# A nanobody and an archaeal protein, variant by variant

Our target was a pyridoxamine 5'-phosphate oxidase N-terminal domain-containing protein from unclassified Candidatus Bathyarchaeota.

Target sequence: MVKMPEELLKMVKEKHIAALATVGPDGVPNVSPKGFTYLDEETLAYVDIYSARTLENIRANPKVAIAIWDSRTVTGFQVKGTASIHGPGDPVYEEIVARYIRAHHPDGRGVPERMFVVTIRAEEVYSLRPADRGKRLA

Starting nanobody, numbered sequentially: QVQLVESGGGLVQAGGSLRLSCAASGIIDILGVMAWYRQDPGKQRALVARIFIFGRTKYDDSVKGRFTISRDNAKNTVHLQMNSLKPEDTAVYYCNAEDLFTVDDYWGQGTQVTVSS

A model of the two together, with the target as the first chain:
């Protein structure tokens, strides 16, 4: 595991949305936007709703990549890591889903029927700033 | 909206201890990271200690081994146990909390800690 740079954590908090890349047994990449948060300096997470291909890919191959980018400042980060899927009964799921529901469904209405929490342990971090030419930051 | 209220500051002799407490109220079950910052006169606020949602911590090097941050998610409180206090620990201490899912940060009003020699 590696510590993510503070600038990356700040970008996650400010932008929320980042692209998640997964690959399953067929070798075909899947890329989709996810709403990320960070749980600590080494761990990103999102709440997964209705992502059949994404979850199938992670179950078959937990290696993932995340790209977060700001086109106005021409800067961003790629995180490579290992994903884990957390469901009901897992303490990670229970704490994060409780906060998700209170933030997005405070009256208890419209709560998604099926949710998972996906955590990603950071293993490699790269700069996406063009001048850095793919520099590894952690 | 979340409000943070600090308590536990005051005057203490060098070598003594204080326990700062921060209580969150409002829509409090959305909070992720909680932290303590301090502000010396004429300086910007600086991180003292941070505690993440599942209990991992980070400390400024100057307080490692002397200060302990803890949180109680059920009560939505964060504490800073300050041991072996030194005159250079004199500052206004601020509680900070981040919303887990949005850009929002919340700050308390600050509590004065004064360590006399």
């Amino acid at each position: 595991m590696v510590k993510m740079p503070e600038e990356l954590l700040k970008m996650v908090k400010e932008k929320h949305i980042a692209a998640l890349a997964t690959v399953g047994p067929d070798g075909v990449p899947n890329v989709s936007p996810k709403g990320f948060t960070y749980l600590d300096e080494e761990t990103l997470a999102y709440v997964d709703i209705y992502s059949a291909r994404t979850l199938e890919n992670i179950r078959a191959n937990p290696k993932v990549a995340i790209a977060i980018w700001d086109s106005r400042t021409v800067t961003g980060f790629q995180v490579k890591g290992t994903a884990s899927i957390h469901g009901p009964g897992d303490p990670v799921y229970e704490e994060i889903v409780a906060r998700y529901i209170r933030a997005h469904h405070p009256d208890g209405r419209g709560v998604p029927e099926r949710m998972f929490v996906v955590t990603i342990r950071a293993e490699e971090v790269y700069s996406l700033r063009p001048a850095d030419r793919g520099k590894r930051l952690a | 909206q979340v409000q943070l209220v600090e308590s536990g500051g005051g005057l203490v002799q060098a070598g003594g201890s204080l326990r700062l407490s921060c209580a969150a109220s409002g829509i409090i079950d959305i909070l992720g990271v909680m932290a303590w910052y301090r502000q010396d006169p004429g300086k910007q606020r600086a991180l003292v200690a941070r505690i993440f949602i599942f209990g991992r911590t980070k400390y400024d090097d100057s307080v490692k081994g002397r200060f302990t941050i803890s949180r109680d998610n059920a009560k939505n409180t964060v504490h800073l146990q300050m041991n072996s206090l030194k005159p250079e620990d004199t500052a206004v201490y601020y509680c900070n909390a981040e919303d887990l899912f949005t850009v929002d940060d919340y700050w308390g009003q600050g509590t004065q800690v004064t360590v006399s020699s």

All structures and binding outcomes here were estimated by computation, and none has been measured.

## I30L + L31D + K58Y + F101L

We began with four replacements. Binder Ile30 touched target Arg102, Leu31's backbone hydrogen-bonded to Arg99, and Lys58 paired with Glu6 and Glu41. Binder Phe101 nestled among target Thr37, Val47, Ile96, Arg99, Tyr100 and His104.

Predicted affinity was severely compromised. No reliable pose emerged, although leucine may have underfilled Phe101's pocket.

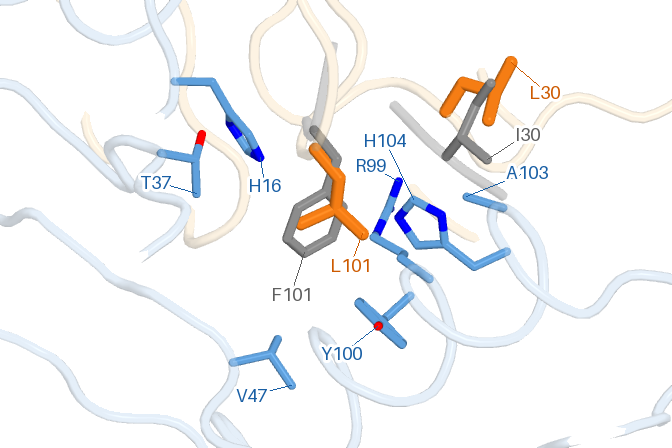
F101L and I30L near target Thr37, Arg99 and Tyr100, with old side chains gray, new ones orange and target residues blue. Throughout, dashed lines are the polar contacts of just the one model drawn; the text counts only contacts that most of the models share.

## E98N + F101L + T102N + D105N

Here, in CDR3, Phe101 occupied that pocket and Glu98 hydrogen-bonded to target Tyr38. Binder Glu98, Thr102 and Asp105 all contacted target Lys13.

With these replacements, affinity would probably fall sharply. The model could not place the binder confidently. Removing two acids near a lysine, or shrinking Phe101, could have contributed.

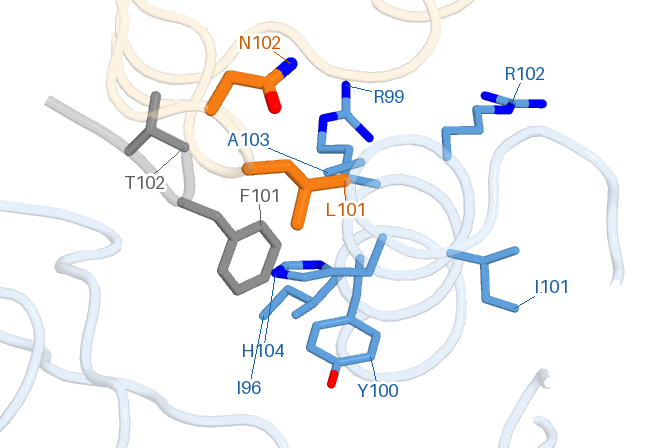
F101L and T102N, overlaid on the earlier pose, near target Ile96, Tyr100 and His104.

## D29Q + F52K

Binder Asp29 formed a salt bridge with target Arg102, while Phe52 lay across target Tyr38, Leu39, Asp40 and Glu41.

This variant was predicted to be strongly affinity-reducing, and its pose was unresolved. Despite the nearby acids, lysine was perhaps a poor substitute for a broad aromatic face.

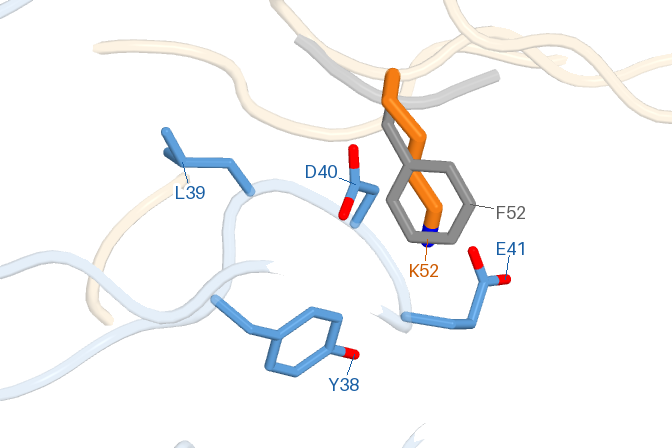
F52K beside target Tyr38, Leu39, Asp40 and Glu41.

## R50L + I53D + E98Y + D104F

Binder Arg50 paired with target Glu6, and Ile53 rested against Leu39 and Arg99. Binder Glu98 contacted target Lys13 and Tyr38, while Asp104 only grazed Lys13.

The modelled complex was likely far looser than with the running best. Without a dependable pose, we could only suspect the broken ion pair or the charge introduced beside target Leu39.

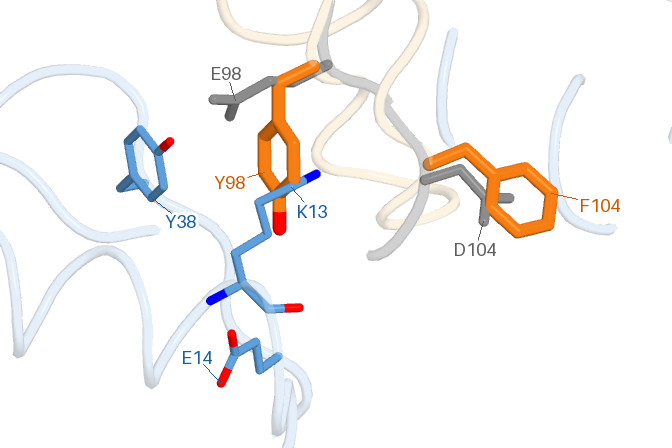
E98Y and D104F, overlaid on the earlier pose, near target Lys13, Glu14 and Tyr38.

## F52M + I53V + D99E + D104G

Binder Phe52 and Ile53 shared target Leu39, and the binder's Asp99 and Asp104 each brushed target Lys13.

The computed outcome was a large loss of binding. Met52 no longer reached target Glu41, Val53 kept only Arg99, and binder Glu99 and Gly104 made no lasting contact. Binder residues 101 to 103 also lost contacts, suggesting that CDR3 had loosened.

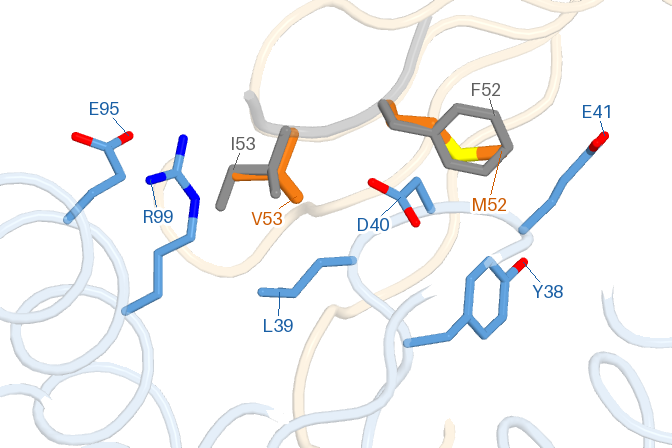
F52M and I53V near target Tyr38, Leu39, Glu41 and Arg99.

## I30M + E98Q

Now consider two modest replacements. Binder Ile30 leaned on target Arg102, and Glu98 met target Lys13 and Tyr38.

Predicted affinity stood far below that of the running best, with no trustworthy pose. Glutamine kept glutamate's shape but not its charge, which may have mattered beside Lys13; Met30 remained an equally possible cause.

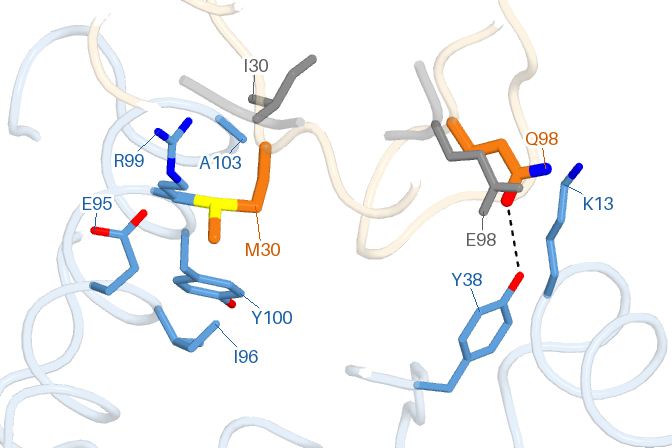
I30M and E98Q with target Lys13, Tyr38 and Arg99.

## R56I + T102P

Binder Arg56 made salt bridges to target Asp40 and Glu42, and Thr102's backbone hydrogen-bonded to target Lys13.

Predicted affinity was compromised. Ile56 still touched Asp40 but could form neither bridge. Pro102 lost steady contact, and binder Val103 left target Glu14. Both the missing charge and proline's constrained backbone were plausible causes.

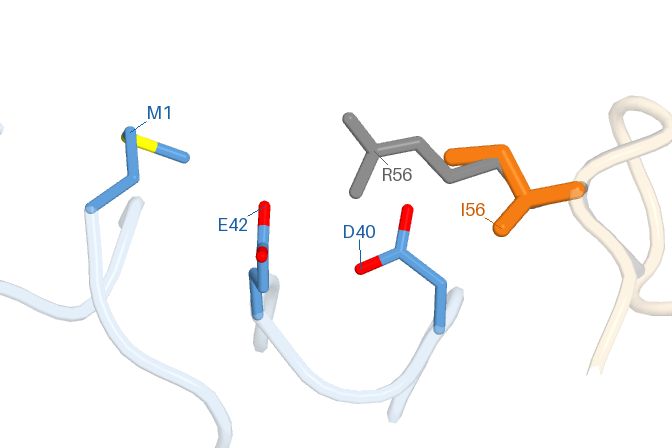
R56I near target Asp40 and Glu42.

## F54I + D105G

Binder Phe54 sat against target Leu39, Val92, Glu95 and Ile96, while Asp105 paired with target Lys13.

After these replacements, affinity would probably stay put. Ile54 touched Leu39 and Asp40, and Gly105 made no steady contact. The binder lost its bridges to target Glu6 and Phe52's contact with Tyr38, but Ile53 reached Ile96 and framework Asn73 hydrogen-bonded to Glu95. Gains apparently offset losses, and we kept the starting design.

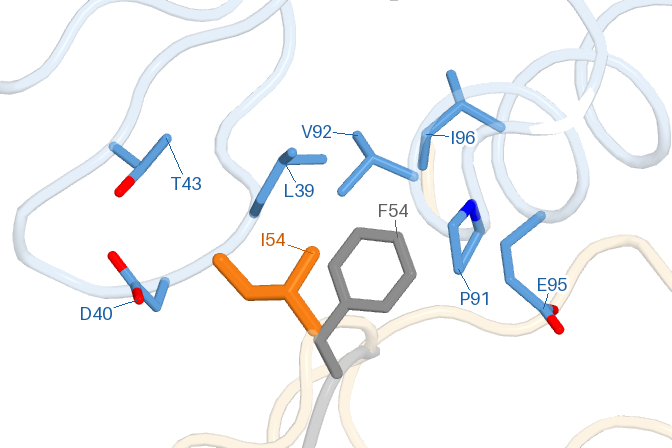
F54I near target Leu39, Asp40, Val92 and Ile96.

## I30A + F52L + K58R + D105L

Binder Ile30 touched target Arg102, Phe52 covered Tyr38 through Glu41, Lys58 bridged to Glu6 and Glu41, and Asp105 paired with Lys13.

The prediction classed this variant as strongly affinity-reducing. No convincing pose was found, though trimming the hydrophobic side chains at binder positions 30 and 52 may have cost packing.

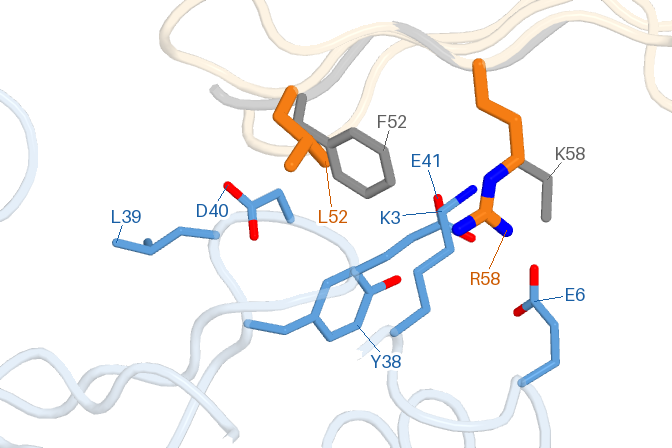
F52L and K58R, overlaid on the earlier pose, near target Glu6, Tyr38 and Glu41.

## R56K + V103A

We returned to binder Arg56, partner of target Asp40 and Glu42, alongside Val103, which touched target Glu14.

The modelled complex was likely tighter than with the running best. Lys56 kept both salt bridges, consistent with this acidic patch preferring a positive charge, while Ala103 only skimmed target Lys13 and Glu14. The contacts did not explain the gain. Both replacements were carried forward.

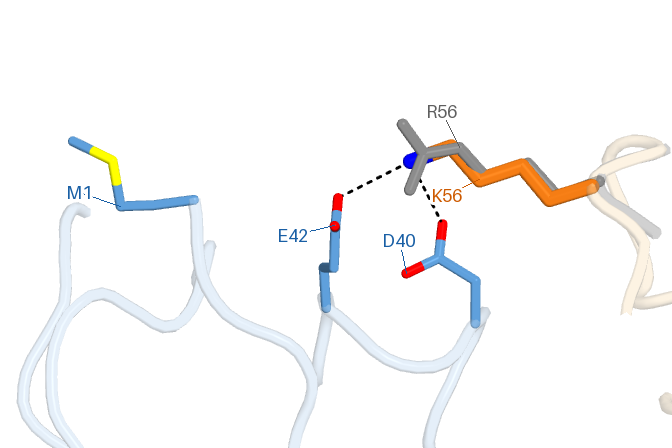
R56K near target Asp40 and Glu42.

## F52M + F54S + D99I + L100G

Binder Phe52 and Phe54 flanked target Leu39, and Asp99 grazed Lys13. Binder Leu100 touched target Thr37 and Arg99, its backbone also hydrogen-bonding to Thr37.

The predicted outcome was a steep loss of binding, with no settled pose. Giving up two rings and a leucine probably removed too much nonpolar surface.

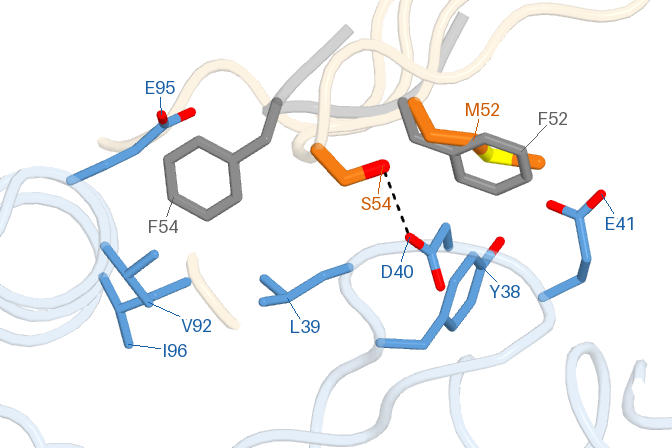
F54S and F52M near target Tyr38, Leu39, Val92 and Ile96.

## F54Y + D105N

Binder Phe54 faced the largely hydrophobic patch around target Leu39, Val92 and Ile96, and Asp105 paired with Lys13.

Expected affinity stood far below that of the running best, and the pose was uncertain. Since the Gly105 variant had tolerated losing that salt bridge, tyrosine's added hydroxyl was the likelier problem, though it was never tested alone.

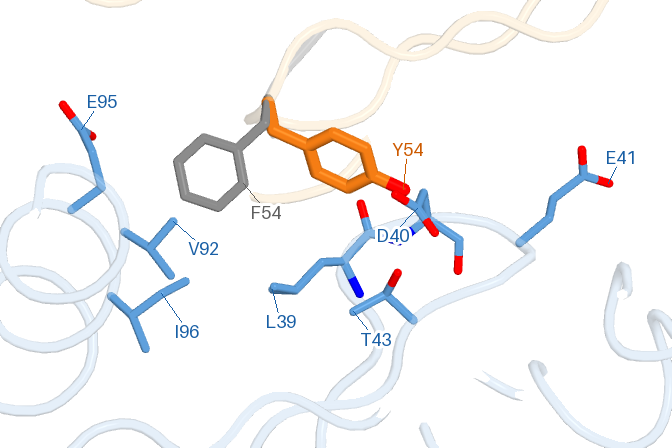
F54Y, overlaid on the earlier pose, near target Leu39, Val92 and Ile96.

## I28Q + F101W

Binder Ile28 had no steady partner, whereas Phe101 sat in the pocket between target Thr37, Val47 and the helix bearing Tyr100.

Predicted affinity improved. Trp101 kept those contacts, added target Tyr46, and hydrogen-bonded to Ile96's backbone and, through its own backbone, to His16. Gln28's backbone bonded to target Arg102 as binder Asp29 released it. The larger ring, with its NH donor, plausibly suited the pocket, although Gln28 may have contributed. Both joined the running best.

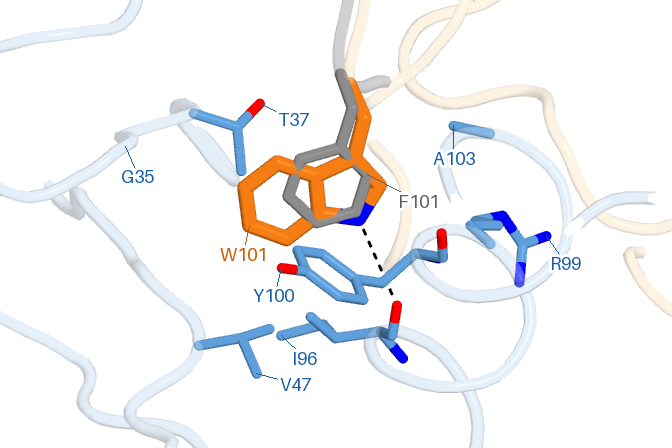
F101W among target Thr37, Val47, Ile96 and Tyr100.

## I53L + K58R + D99A + D105E

Binder Ile53 touched target Leu39 and Arg99, Lys58 paired with Glu6 and Glu41, and Asp99 brushed Lys13. Binder Asp105 by now had no steady contact.

With these replacements, affinity would probably increase. Ala99's backbone hydrogen-bonded to target Lys13, and binder Leu100 reached Ile96. Leu53 kept only Arg99, Arg58 kept Glu41 but approached the like-charged target Lys3, and Glu105 stayed unengaged. Binder Ile30, Glu98 and Trp101 each shed a contact. A better-seated CDR3 may have outweighed these costs, and all four replacements were carried forward.

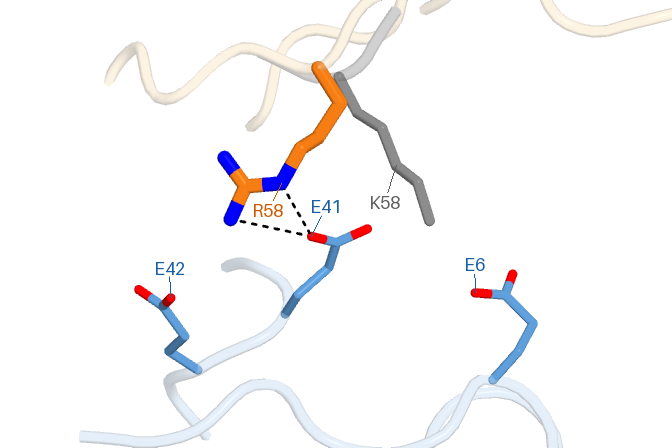
K58R near target Glu6, Glu41 and Glu42.

## L31K + K56Y + T102I + A103S

The backbones of binder Leu31 and Thr102 hydrogen-bonded to target Arg99 and Lys13, respectively. Binder Lys56 bridged to Asp40 and Glu42, and Ala103 grazed Lys13.

This variant was predicted to be strongly affinity-reducing. Lys31 kept its bond, Tyr56 hydrogen-bonded to target Glu41, and Ser103 bonded to Lys13's backbone. However, both salt bridges at binder position 56 disappeared, as did Ile102's bond to Lys13, Gln28's to Arg102 and Trp101's to Ile96. The new contacts apparently could not compensate.

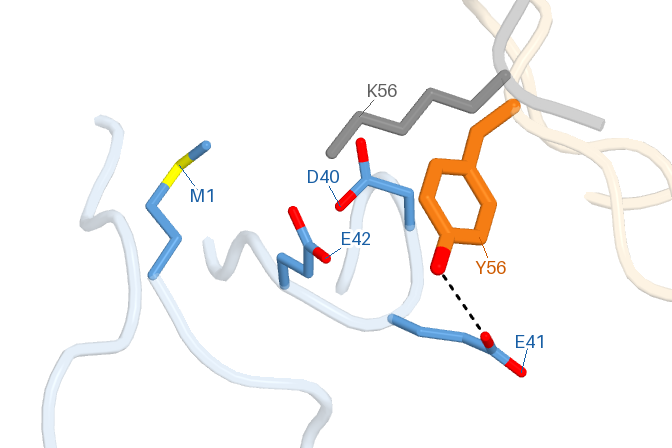
K56Y near target Asp40, Glu41 and Glu42.

## What this target wanted

The best design carried I28Q + I53L + R56K + K58R + D99A + F101W + V103A + D105E. It had a confidently modelled interface and was predicted to bind far better than the start.

Final sequence: QVQLVESGGGLVQAGGSLRLSCAASGIQDILGVMAWYRQDPGKQRALVARIFLFGKTRYDDSVKGRFTISRDNAKNTVHLQMNSLKPEDTAVYYCNAEALWTADEYWGQGTQVTVSS

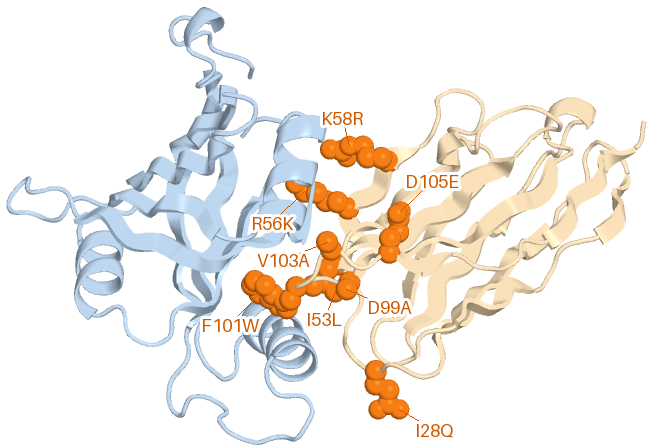
The whole final complex, with the target pale blue, the binder pale orange and side chains differing from the start as orange spheres.

So, what did the predictions favor? In CDR3, they favored a large aromatic at binder position 101, with tryptophan filling the pocket around target Val47, Ile96 and Tyr100 and Leu100 alongside. They also favored keeping binder Glu98 against target Lys13 and Tyr38, with Ala99 and Thr102 offering backbone bonds to Lys13.

In CDR2, they favored phenylalanine at 52 and hydrophobic side chains at 53 and 54, framed by positive charges at 50, 56 and 58 facing target Glu6, Asp40, Glu41 and Glu42. CDR1 contributed backbone bonds to target Arg99 and Arg102.

The changes to avoid were shrinking binder Phe52 or residue 101, putting polar groups at 53 or 54, neutralizing 56 or 98, and replacing Ile30 or Thr102. Because every replacement came with others, these preferences remained inferences from predicted structures.